How do you grip a surface where greasy prolines and valines lie among charged side chains and polar loops? Covering hydrocarbon releases water favorably, but a buried polar group needs a new partner. This is the problem a nanobody faces on our target, the hypervirulence associated protein TUDOR domain-containing protein from Agaricomycetes.

Target sequence: MEIMVEYKKGDHVEYRPIAKGSDNVSHSTGEITNVTEEGGQTKYTIRNDNTGKETTYQPPNIVGRT

Starting nanobody: EVQLLESGGGEVQPGGSLRLSCAASGFIPNILSMSWYRQAPGKQREWVSVIFKSGGIFYAESVKGRFTISRDNAKNTLYLQMSSLRAEDTAVYYCTSLTRTDPPGYEVRDYWGQGTLVTVKP

Backbone model:
């Protein structure tokens, strides 16, 4: 099966750690350090540029490649 | 501002199909992605699917293979084709958009519709 990859390890992205839904969205930048698929669901681990902290996010958390 | 209006919800038997629509109106400067979320009674809201501006498409595990997201750019309309529906798909379905505003600021904002109810009868 051929799958188009939207984002991959090493990509530098703008992302939002928490969706608030009512105000300006707080967002961060970081590097994707891992991409996994669990039951057909893609997840991205991102290392924050400012803190170095790695956290795993679902696709809609990604704003775009920087 | 952007307004999102969902439609196409209703009652359906198990194994049935529905197509949800989400019409975007108002000012839509730069949509980065559009998504479907759902919330069943008594449960937390959950992500269903996203389509990025680039055309990249992702699904939650629970719906992959049964639901198809698509977008008609000429109509500014997002679709969710739902097939092989099950009782656990019963929920209010929400359309969302992630949009970057024009200068100054270049803010990223979430817009949400009011939802459309899908009921899969037992």
């Amino acid at each position: 099966m051929e799958i188009m990859v939207e984002y991959k390890k090493g990509d530098h992205v703008e992302y939002r750690p928490i969706a608030k839904g009512s105000d300006n969205v707080s967002h961060s930048t970081g590097e994707i350090t891992n991409v996994t698929e669990e039951g057909g669901q893609t997840k991205y681990t991102i290392r924050n540029d400012n803190t170095g902290k790695e956290t795993t996010y679902q696709p809609p958390n990604i704003v775009g490649r920087t | 501002e952007v307004q999102l209006l969902e439609s196409g919800g209703g009652e359906v038997q198990p194994g049935g199909s529905l197509r949800l629509s989400c019409a975007a109106s108002g000012f839509i400067p730069n949509i980065l992605s559009m998504s479907w979320y759902r919330q069943a009674p008594g449960k937390q809201r959950e992500w269903v699917s996203v389509i990025f501006k680039s055309g990249g498409i992702f699904y939650a595990e629970s719906v992959k293979g049964r639901f198809t997201i698509s977008r008609d750019n000429a109509k500014n309309t997002l679709y969710l084709q739902m097939s092989s529906l099950r009782a656990e798909d019963t929920a209010v379905y929400y359309c969302t958009s992630l949009t970057r505003t024009d200068p100054p600021g270049y803010e990223v904002r979430d817009y949400w519709g009011q939802g459309t109810l899908v009921t899969v009868k037992p």

Every structure and every effect on binding described here is computed, not measured. Numbering runs sequentially along each chain and follows no antibody scheme.

At the start, the binder's Trp47, Phe52 and Phe58 gather around target Pro59, while its Arg100 and Asp110 form salt bridges with target Glu14 and Arg16. Each step makes one or more swaps in the current lead, the best design so far.

What is Phe58→Leu, in the binder's CDR2 loop, likely to do to binding? Likely enhance it. Phenylalanine rests against target Glu6, Thr42 and Pro59; leucine keeps Pro59 and trades the others for Val5 and Tyr7. The binder shifts, bringing its Leu32 onto target Val63 and its Ser35 and Tyr37 onto target Pro60. The smaller side chain may permit a better seating overall. This variant becomes the current lead.

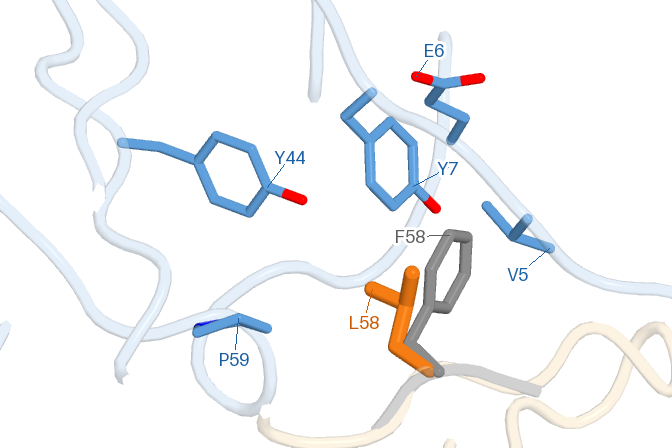
Phe58→Leu, with the old binder laid onto the new pose, the old side chain gray, the new one orange, and target residues including Val5, Tyr7 and Pro59 blue. Each close-up shows one of several predicted models, with close polar atoms joined by dashes; the text follows the consensus of the predictions, so the two can differ.

Can you tell whether Ile57→Thr in CDR2, with Glu107→Thr and Val108→Leu in CDR3, improves or worsens binding? The prediction is that it worsens it. Ile57 lies against target Glu2 and Met4 and pairs its backbone with Ile3 and Val5, whereas threonine holds no lasting contact. Position 107 moves from target Ser26 to Asn24, and position 108 trades backbone hydrogen bonds with Arg16 and Ser26 for pairing with Val25. Releasing the target's N-terminal stretch may contribute, but the whole binder also shifts.

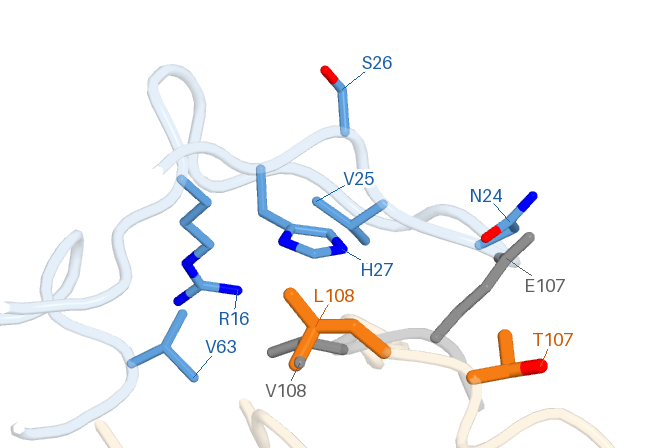
Val108→Leu and Glu107→Thr beside target Arg16, Asn24, Val25, Ser26 and His27.

Would you class binding after Phe52→Tyr, Glu107→Leu and Val108→Leu as increased, decreased or unchanged? Increased, by prediction. In CDR2, Tyr52 keeps target Tyr7 and Ile62, adds Val5, and hydrogen-bonds to the backbone of Pro59, presumably through its new hydroxyl. Leu107 stays against target Ser26, while Leu108 lies on Arg16 and His27 and pairs with the Val25 backbone. Binder Thr101 also gains a hydrogen bond to target Asn24. No swap can be credited alone, and all three enter the current lead.

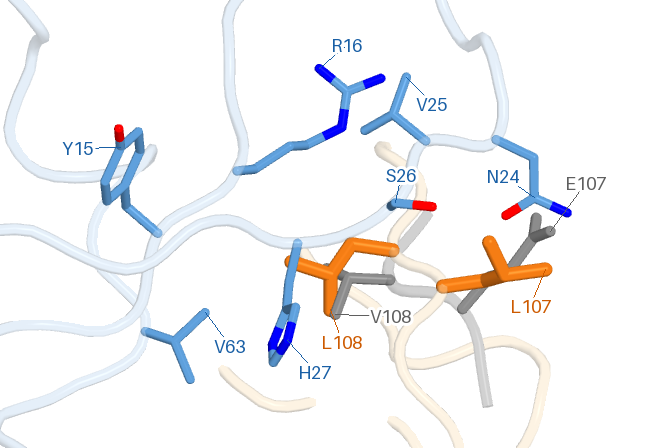
Val108→Leu and Glu107→Leu beside target Arg16, Val25, Ser26 and His27.

Would Gly56→Arg, Ile57→Val and Arg109→Asp tighten or loosen the grip? They are predicted to loosen it greatly. In the current lead, Gly56 and Ile57 run along the target's N-terminal stretch, and Arg109 in CDR3 hydrogen-bonds to the backbone of target Ser22. The swaps add bulk at 56 and reverse the charge at 109, but the variant cannot be placed reliably, so contacts cannot tell us what matters.

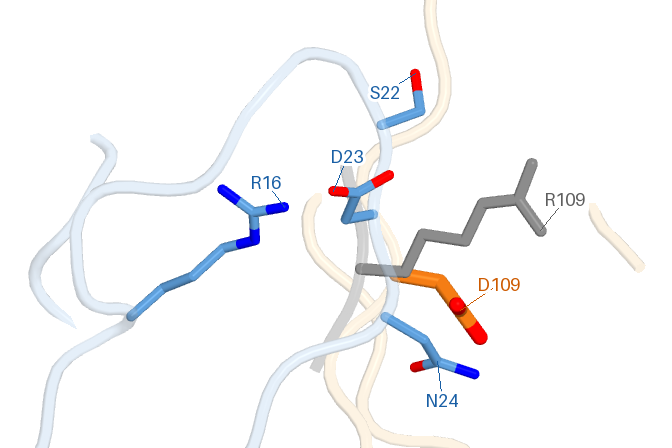
Arg109→Asp near target Ser22, Asp23 and Asn24, with the variant laid onto the earlier pose.

Does combining Ile57→Thr, Leu58→Tyr and Leu107→Tyr sacrifice binding strength? Yes, a great deal of predicted strength. Tyr58 leaves target Val5 for Thr42 and a hydrogen bond to Tyr44, while positions 57 and 107 disengage. The binder shifts, and its Leu32, Ser35 and Tyr37 lose their hold on target Val63 and Pro60. An aromatic ring at 58 may undo the seating that leucine allows, although the other swaps could share the cost.

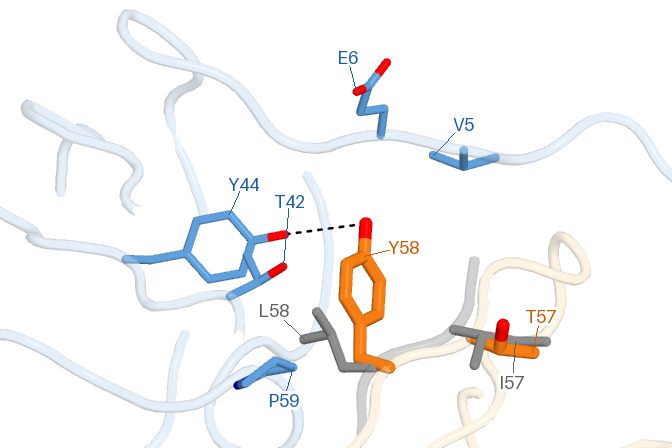
Leu58→Tyr and Ile57→Thr near target Val5, Thr42, Tyr44 and Pro59, with the old binder laid onto the new pose.

What are Ser33→Asn, Tyr52→Phe and Arg109→Ser likely to do to binding? Likely diminish it sharply. Ser33, in CDR1, only grazes target Pro60, and asparagine may need more room. Phenylalanine lacks the hydroxyl available to bond with target Pro59, and serine lacks arginine's reach. With no dependable arrangement of the new complex, the cause stays open.

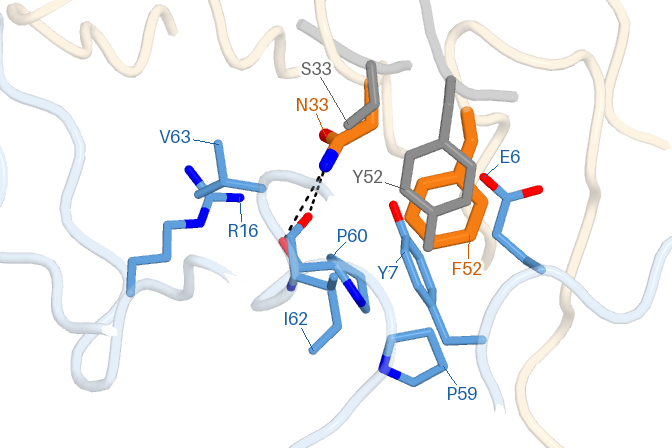
Tyr52→Phe and Ser33→Asn near target Tyr7, Pro59, Pro60 and Ile62.

Can you tell whether Pro29→Ser, Ile57→Thr and Arg109→Lys improve or worsen binding? Neither; the prediction looks neutral, and the current lead stays. Position 29 in CDR1 has no lasting contact either way, and lysine preserves arginine's contacts with target Ser22 and Asn24. Thr57 loses the backbone pairing and merely brushes target Met4 and Val5, so that pairing appears dispensable in this combination.

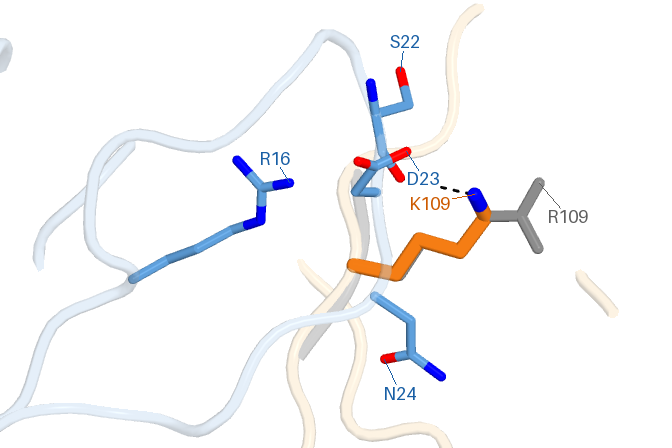
Arg109→Lys beside target Ser22, Asp23 and Asn24.

Is binding increased, decreased or unchanged by Ile57→Phe, Leu58→Lys and Leu108→Ser? Greatly decreased, in the prediction. Lysine brings a charge where Leu58 meets target Val5 and Pro59, and serine removes much of the hydrocarbon lying against target Arg16 and His27. Both are plausible costs, but the variant has no trustworthy placement in which to check them.

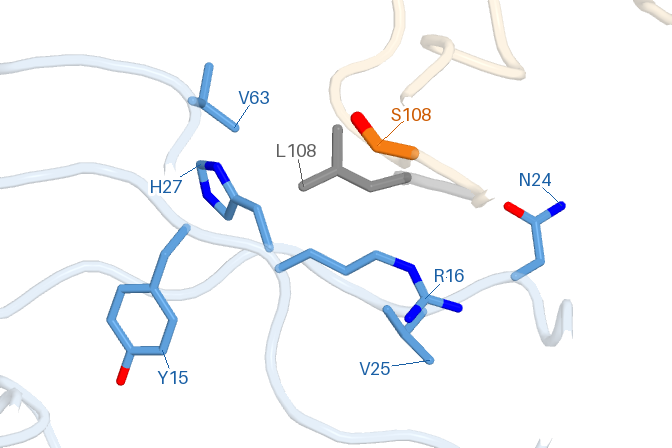
Leu108→Ser near target Arg16, Val25 and His27, with the variant laid onto the earlier pose.

Would Ile57→Thr, Leu107→Asn and Arg109→Lys tighten or loosen the grip? Loosen it, likely. Thr57 again loses its pairing, Asn107 only skims target Asn24 and Ser26, Lys109 disengages, and binder Thr101 lets go of target Asn24. The same swaps at 57 and 109 look neutral alongside Pro29→Ser, so suspicion falls on 107, where leucine may help steady the loop.

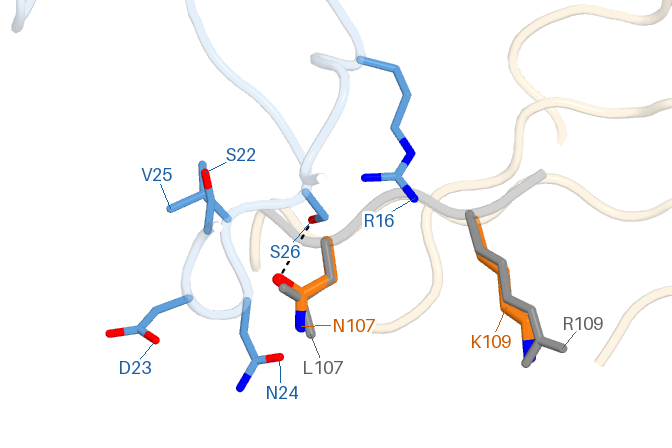
Arg109→Lys and Leu107→Asn near target Ser22, Asn24 and Ser26.

Do Tyr106→Asn, Arg109→Lys and Asp110→Tyr, all in CDR3, sacrifice binding strength? No, predicted strength is about preserved. Asn106 keeps the backbone bond to target His27 but loses the packing there, and Lys109 moves from Ser22 toward Asp23. Tyr110 gives up the salt bridge to target Arg16 while gaining packing and hydrogen bonds at Pro60 and Asn61. Gains may offset losses, and the current lead is unchanged.

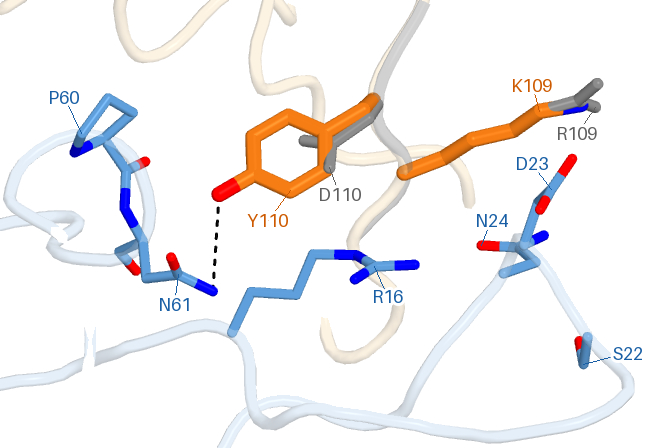
Asp110→Tyr and Arg109→Lys beside target Arg16, Asp23, Asn24, Pro60 and Asn61.

What is Leu98→Ile, in CDR3, likely to do to binding? Likely diminish it greatly. Leucine touches target Arg16 and Val63; isoleucine keeps Val63 but exchanges Arg16 for Ile18, and binder Ser35 loses target Pro60. These side chains are isomers, so the inference is that shape matters here: branching next to the backbone may fit poorly. The modest contact changes do not fully explain so large a drop.

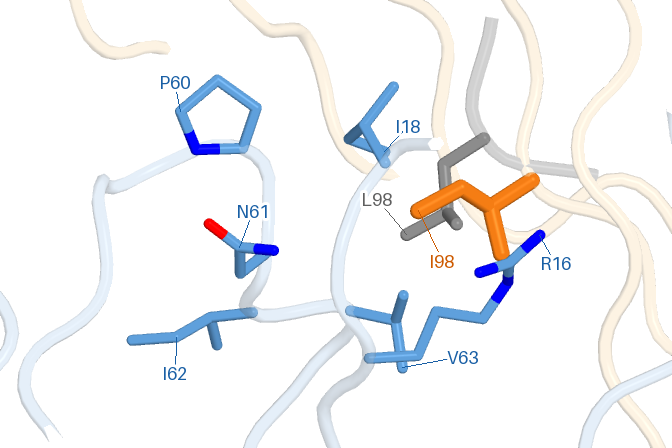
Leu98→Ile among target Arg16, Ile18, Pro60 and Val63.

Can you tell whether Gly55→Ile, in CDR2, improves or worsens binding? It is predicted to worsen it severely. Glycine only brushes target Ile3, yet the variant has no reliable position on the target. Glycine can adopt backbone angles that other residues resist, so isoleucine may distort the loop, or it may simply lack room.

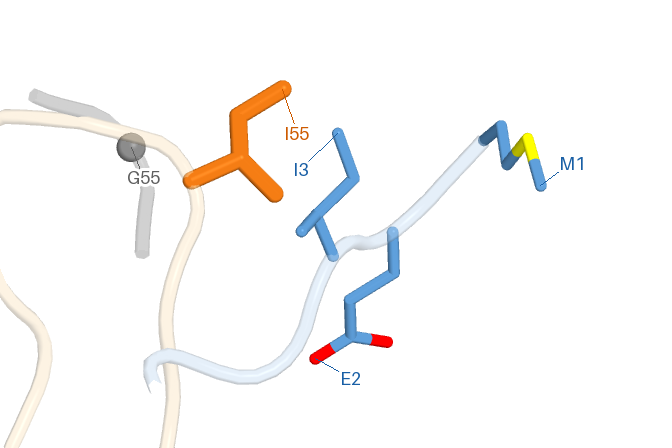
Gly55→Ile beside target Met1, Glu2 and Ile3.

How would you classify binding after Tyr52→Met, Ile57→Tyr and Tyr106→Ala: increased, decreased or unchanged? Decreased, as computed. Tyr57 retains the backbone pairing with target Ile3 and Val5, and Ala106 still bonds to and touches His27. Met52 keeps target Val5 and Tyr7 but loses Ile62 and the hydrogen bond to Pro59. That makes 52 the likeliest source of the loss, without isolating it.

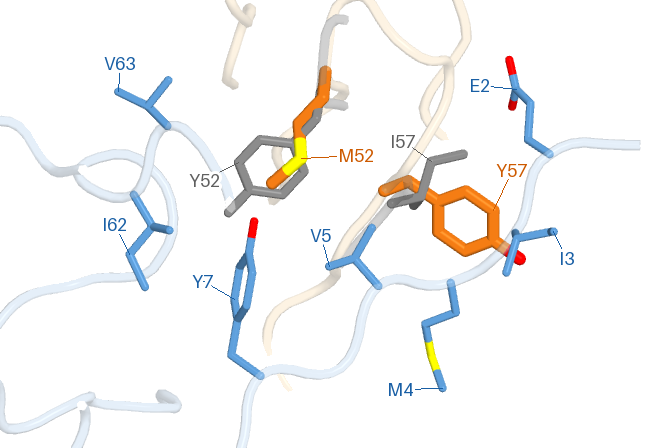
Ile57→Tyr and Tyr52→Met near target Ile3, Met4, Val5, Tyr7 and Ile62.

Would Leu32→Asp, Ile57→Thr and Leu107→Gly tighten or loosen the grip? The modelled grip loosens drastically, and no credible bound arrangement emerges. Aspartate puts a charge where the CDR1 leucine covers target Val63, and glycine removes the side chain beside target Ser26. Burying an unpaired charge is generally expensive, though we cannot separate that from the changes at 57 and 107.

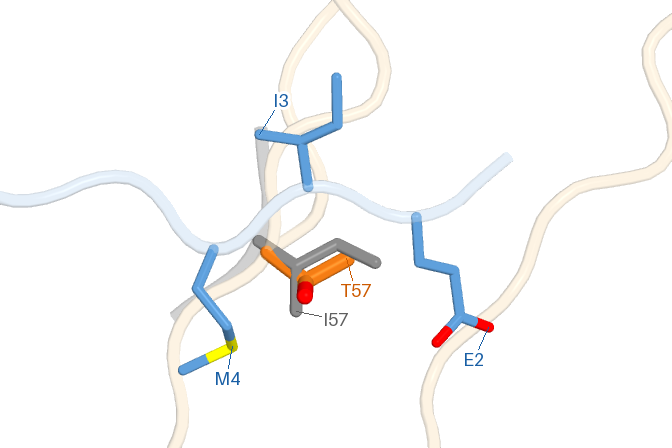
Ile57→Thr near target Glu2, Ile3 and Met4, with the variant laid onto the earlier pose.

Do Ile28→Thr, Gly56→Leu and Thr101→Val sacrifice binding strength? No, predicted strength improves. Where Gly56 hardly reaches the target, leucine spreads across Met4, Val5, Glu6 and Tyr7, and binder Ser54 now meets target Glu2. Position 28 in CDR1 stays out of steady contact, while Val101 gives up the hydrogen bond to target Asn24. The added packing plausibly outweighs that loss, but the swaps are only tested together. All three join the current lead.

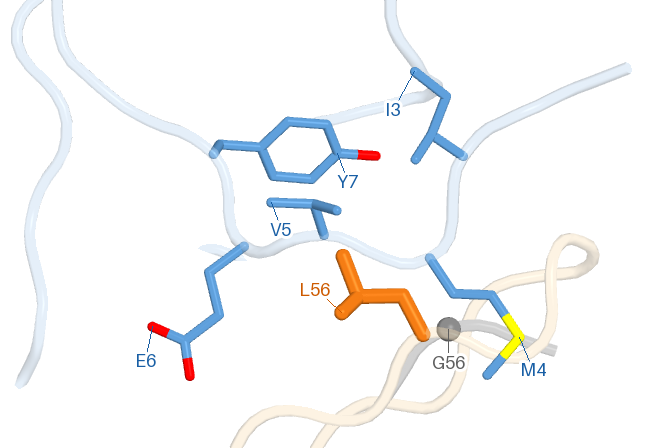
Gly56→Leu beside target Met4, Val5, Glu6 and Tyr7.

What are Ser54→Trp, Leu56→Met and Leu58→Val likely to do to binding? Likely diminish it greatly. Position 54 leaves target Glu2 for Gly64, Met56 loses Met4, and the shorter Val58 keeps Pro59 but not Glu6. Binder Trp47 also loses its backbone hydrogen bond with target Gln41. All the new side chains are hydrophobic, which suggests that CDR2 needs a particular fit as well as greasiness.

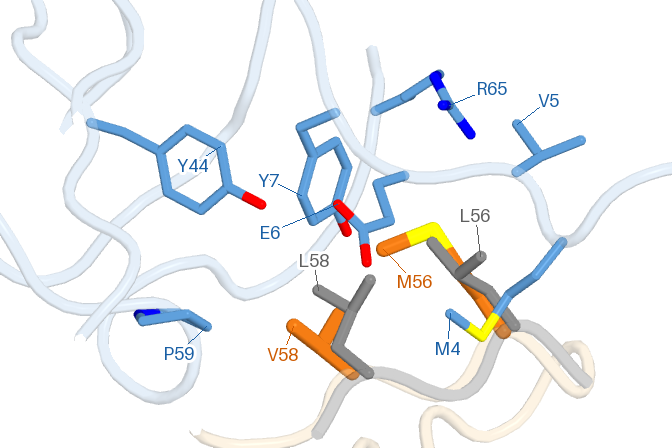
Leu56→Met and Leu58→Val near target Met4, Val5, Glu6, Tyr7 and Pro59.

Can you tell whether Arg109→Ser alone improves or worsens binding? Neither; it is predicted to be neutral. In the current lead, arginine only grazes target Arg16 and Asn24, so there seems little to lose, and serine makes a hydrogen bond to Asn24. The swap is not carried forward.

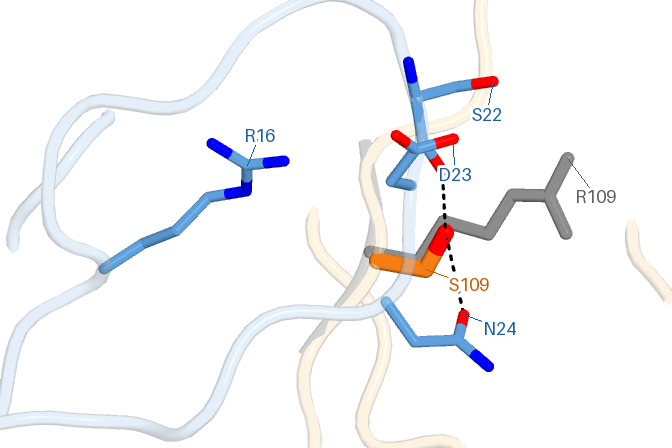
Arg109→Ser near target Arg16, Ser22 and Asn24.

The best design overall carries Ile28→Thr, Phe52→Tyr, Gly56→Leu, Phe58→Leu, Thr101→Val, Glu107→Leu and Val108→Leu. Its interface is modelled with confidence, and its predicted binding is far better than the starting nanobody's.

Final sequence: EVQLLESGGGEVQPGGSLRLSCAASGFTPNILSMSWYRQAPGKQREWVSVIYKSGLILYAESVKGRFTISRDNAKNTLYLQMSSLRAEDTAVYYCTSLTRVDPPGYLLRDYWGQGTLVTVKP

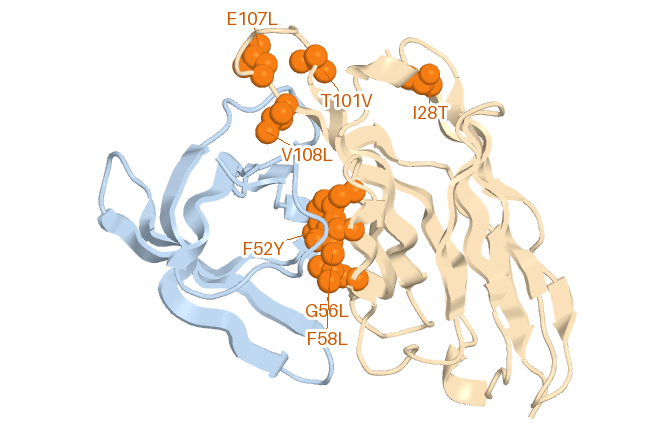
The whole final complex, with the target pale blue, the binder pale orange and the side chains that differ from the start as orange spheres.

So what does this target want? The predictions favor closely fitted hydrocarbon over its N-terminal stretch and its Pro59 to Val63 patch. In the binder's CDR2, that means leucine at 58, the only gain shown by a lone swap, along with leucine at 56, glycine at 55, and a tyrosine at 52 that can both pack and hydrogen-bond. Binder Leu32, Ser35, Tyr37, Trp47 and Val50 complete the cover around target Pro60 and Val63.

In CDR3, the predictions favor leucine over isoleucine at 98, and a combination with leucines at 107 and 108, where the backbones of 106 and 108 pair with target His27 and Val25. Binder Arg100 and Asp110 retain their salt bridges to target Glu14 and Arg16, although tyrosine at 110 is tolerated in one combination, and position 109 accepts serine.

The clearest things to avoid are the isoleucines at binder positions 55 and 98, each heavily penalized alone. With less certainty, the predictions also discourage an aromatic ring at 58, charges at 32, 56 or 58, and small or polar replacements for the leucines at 107 and 108.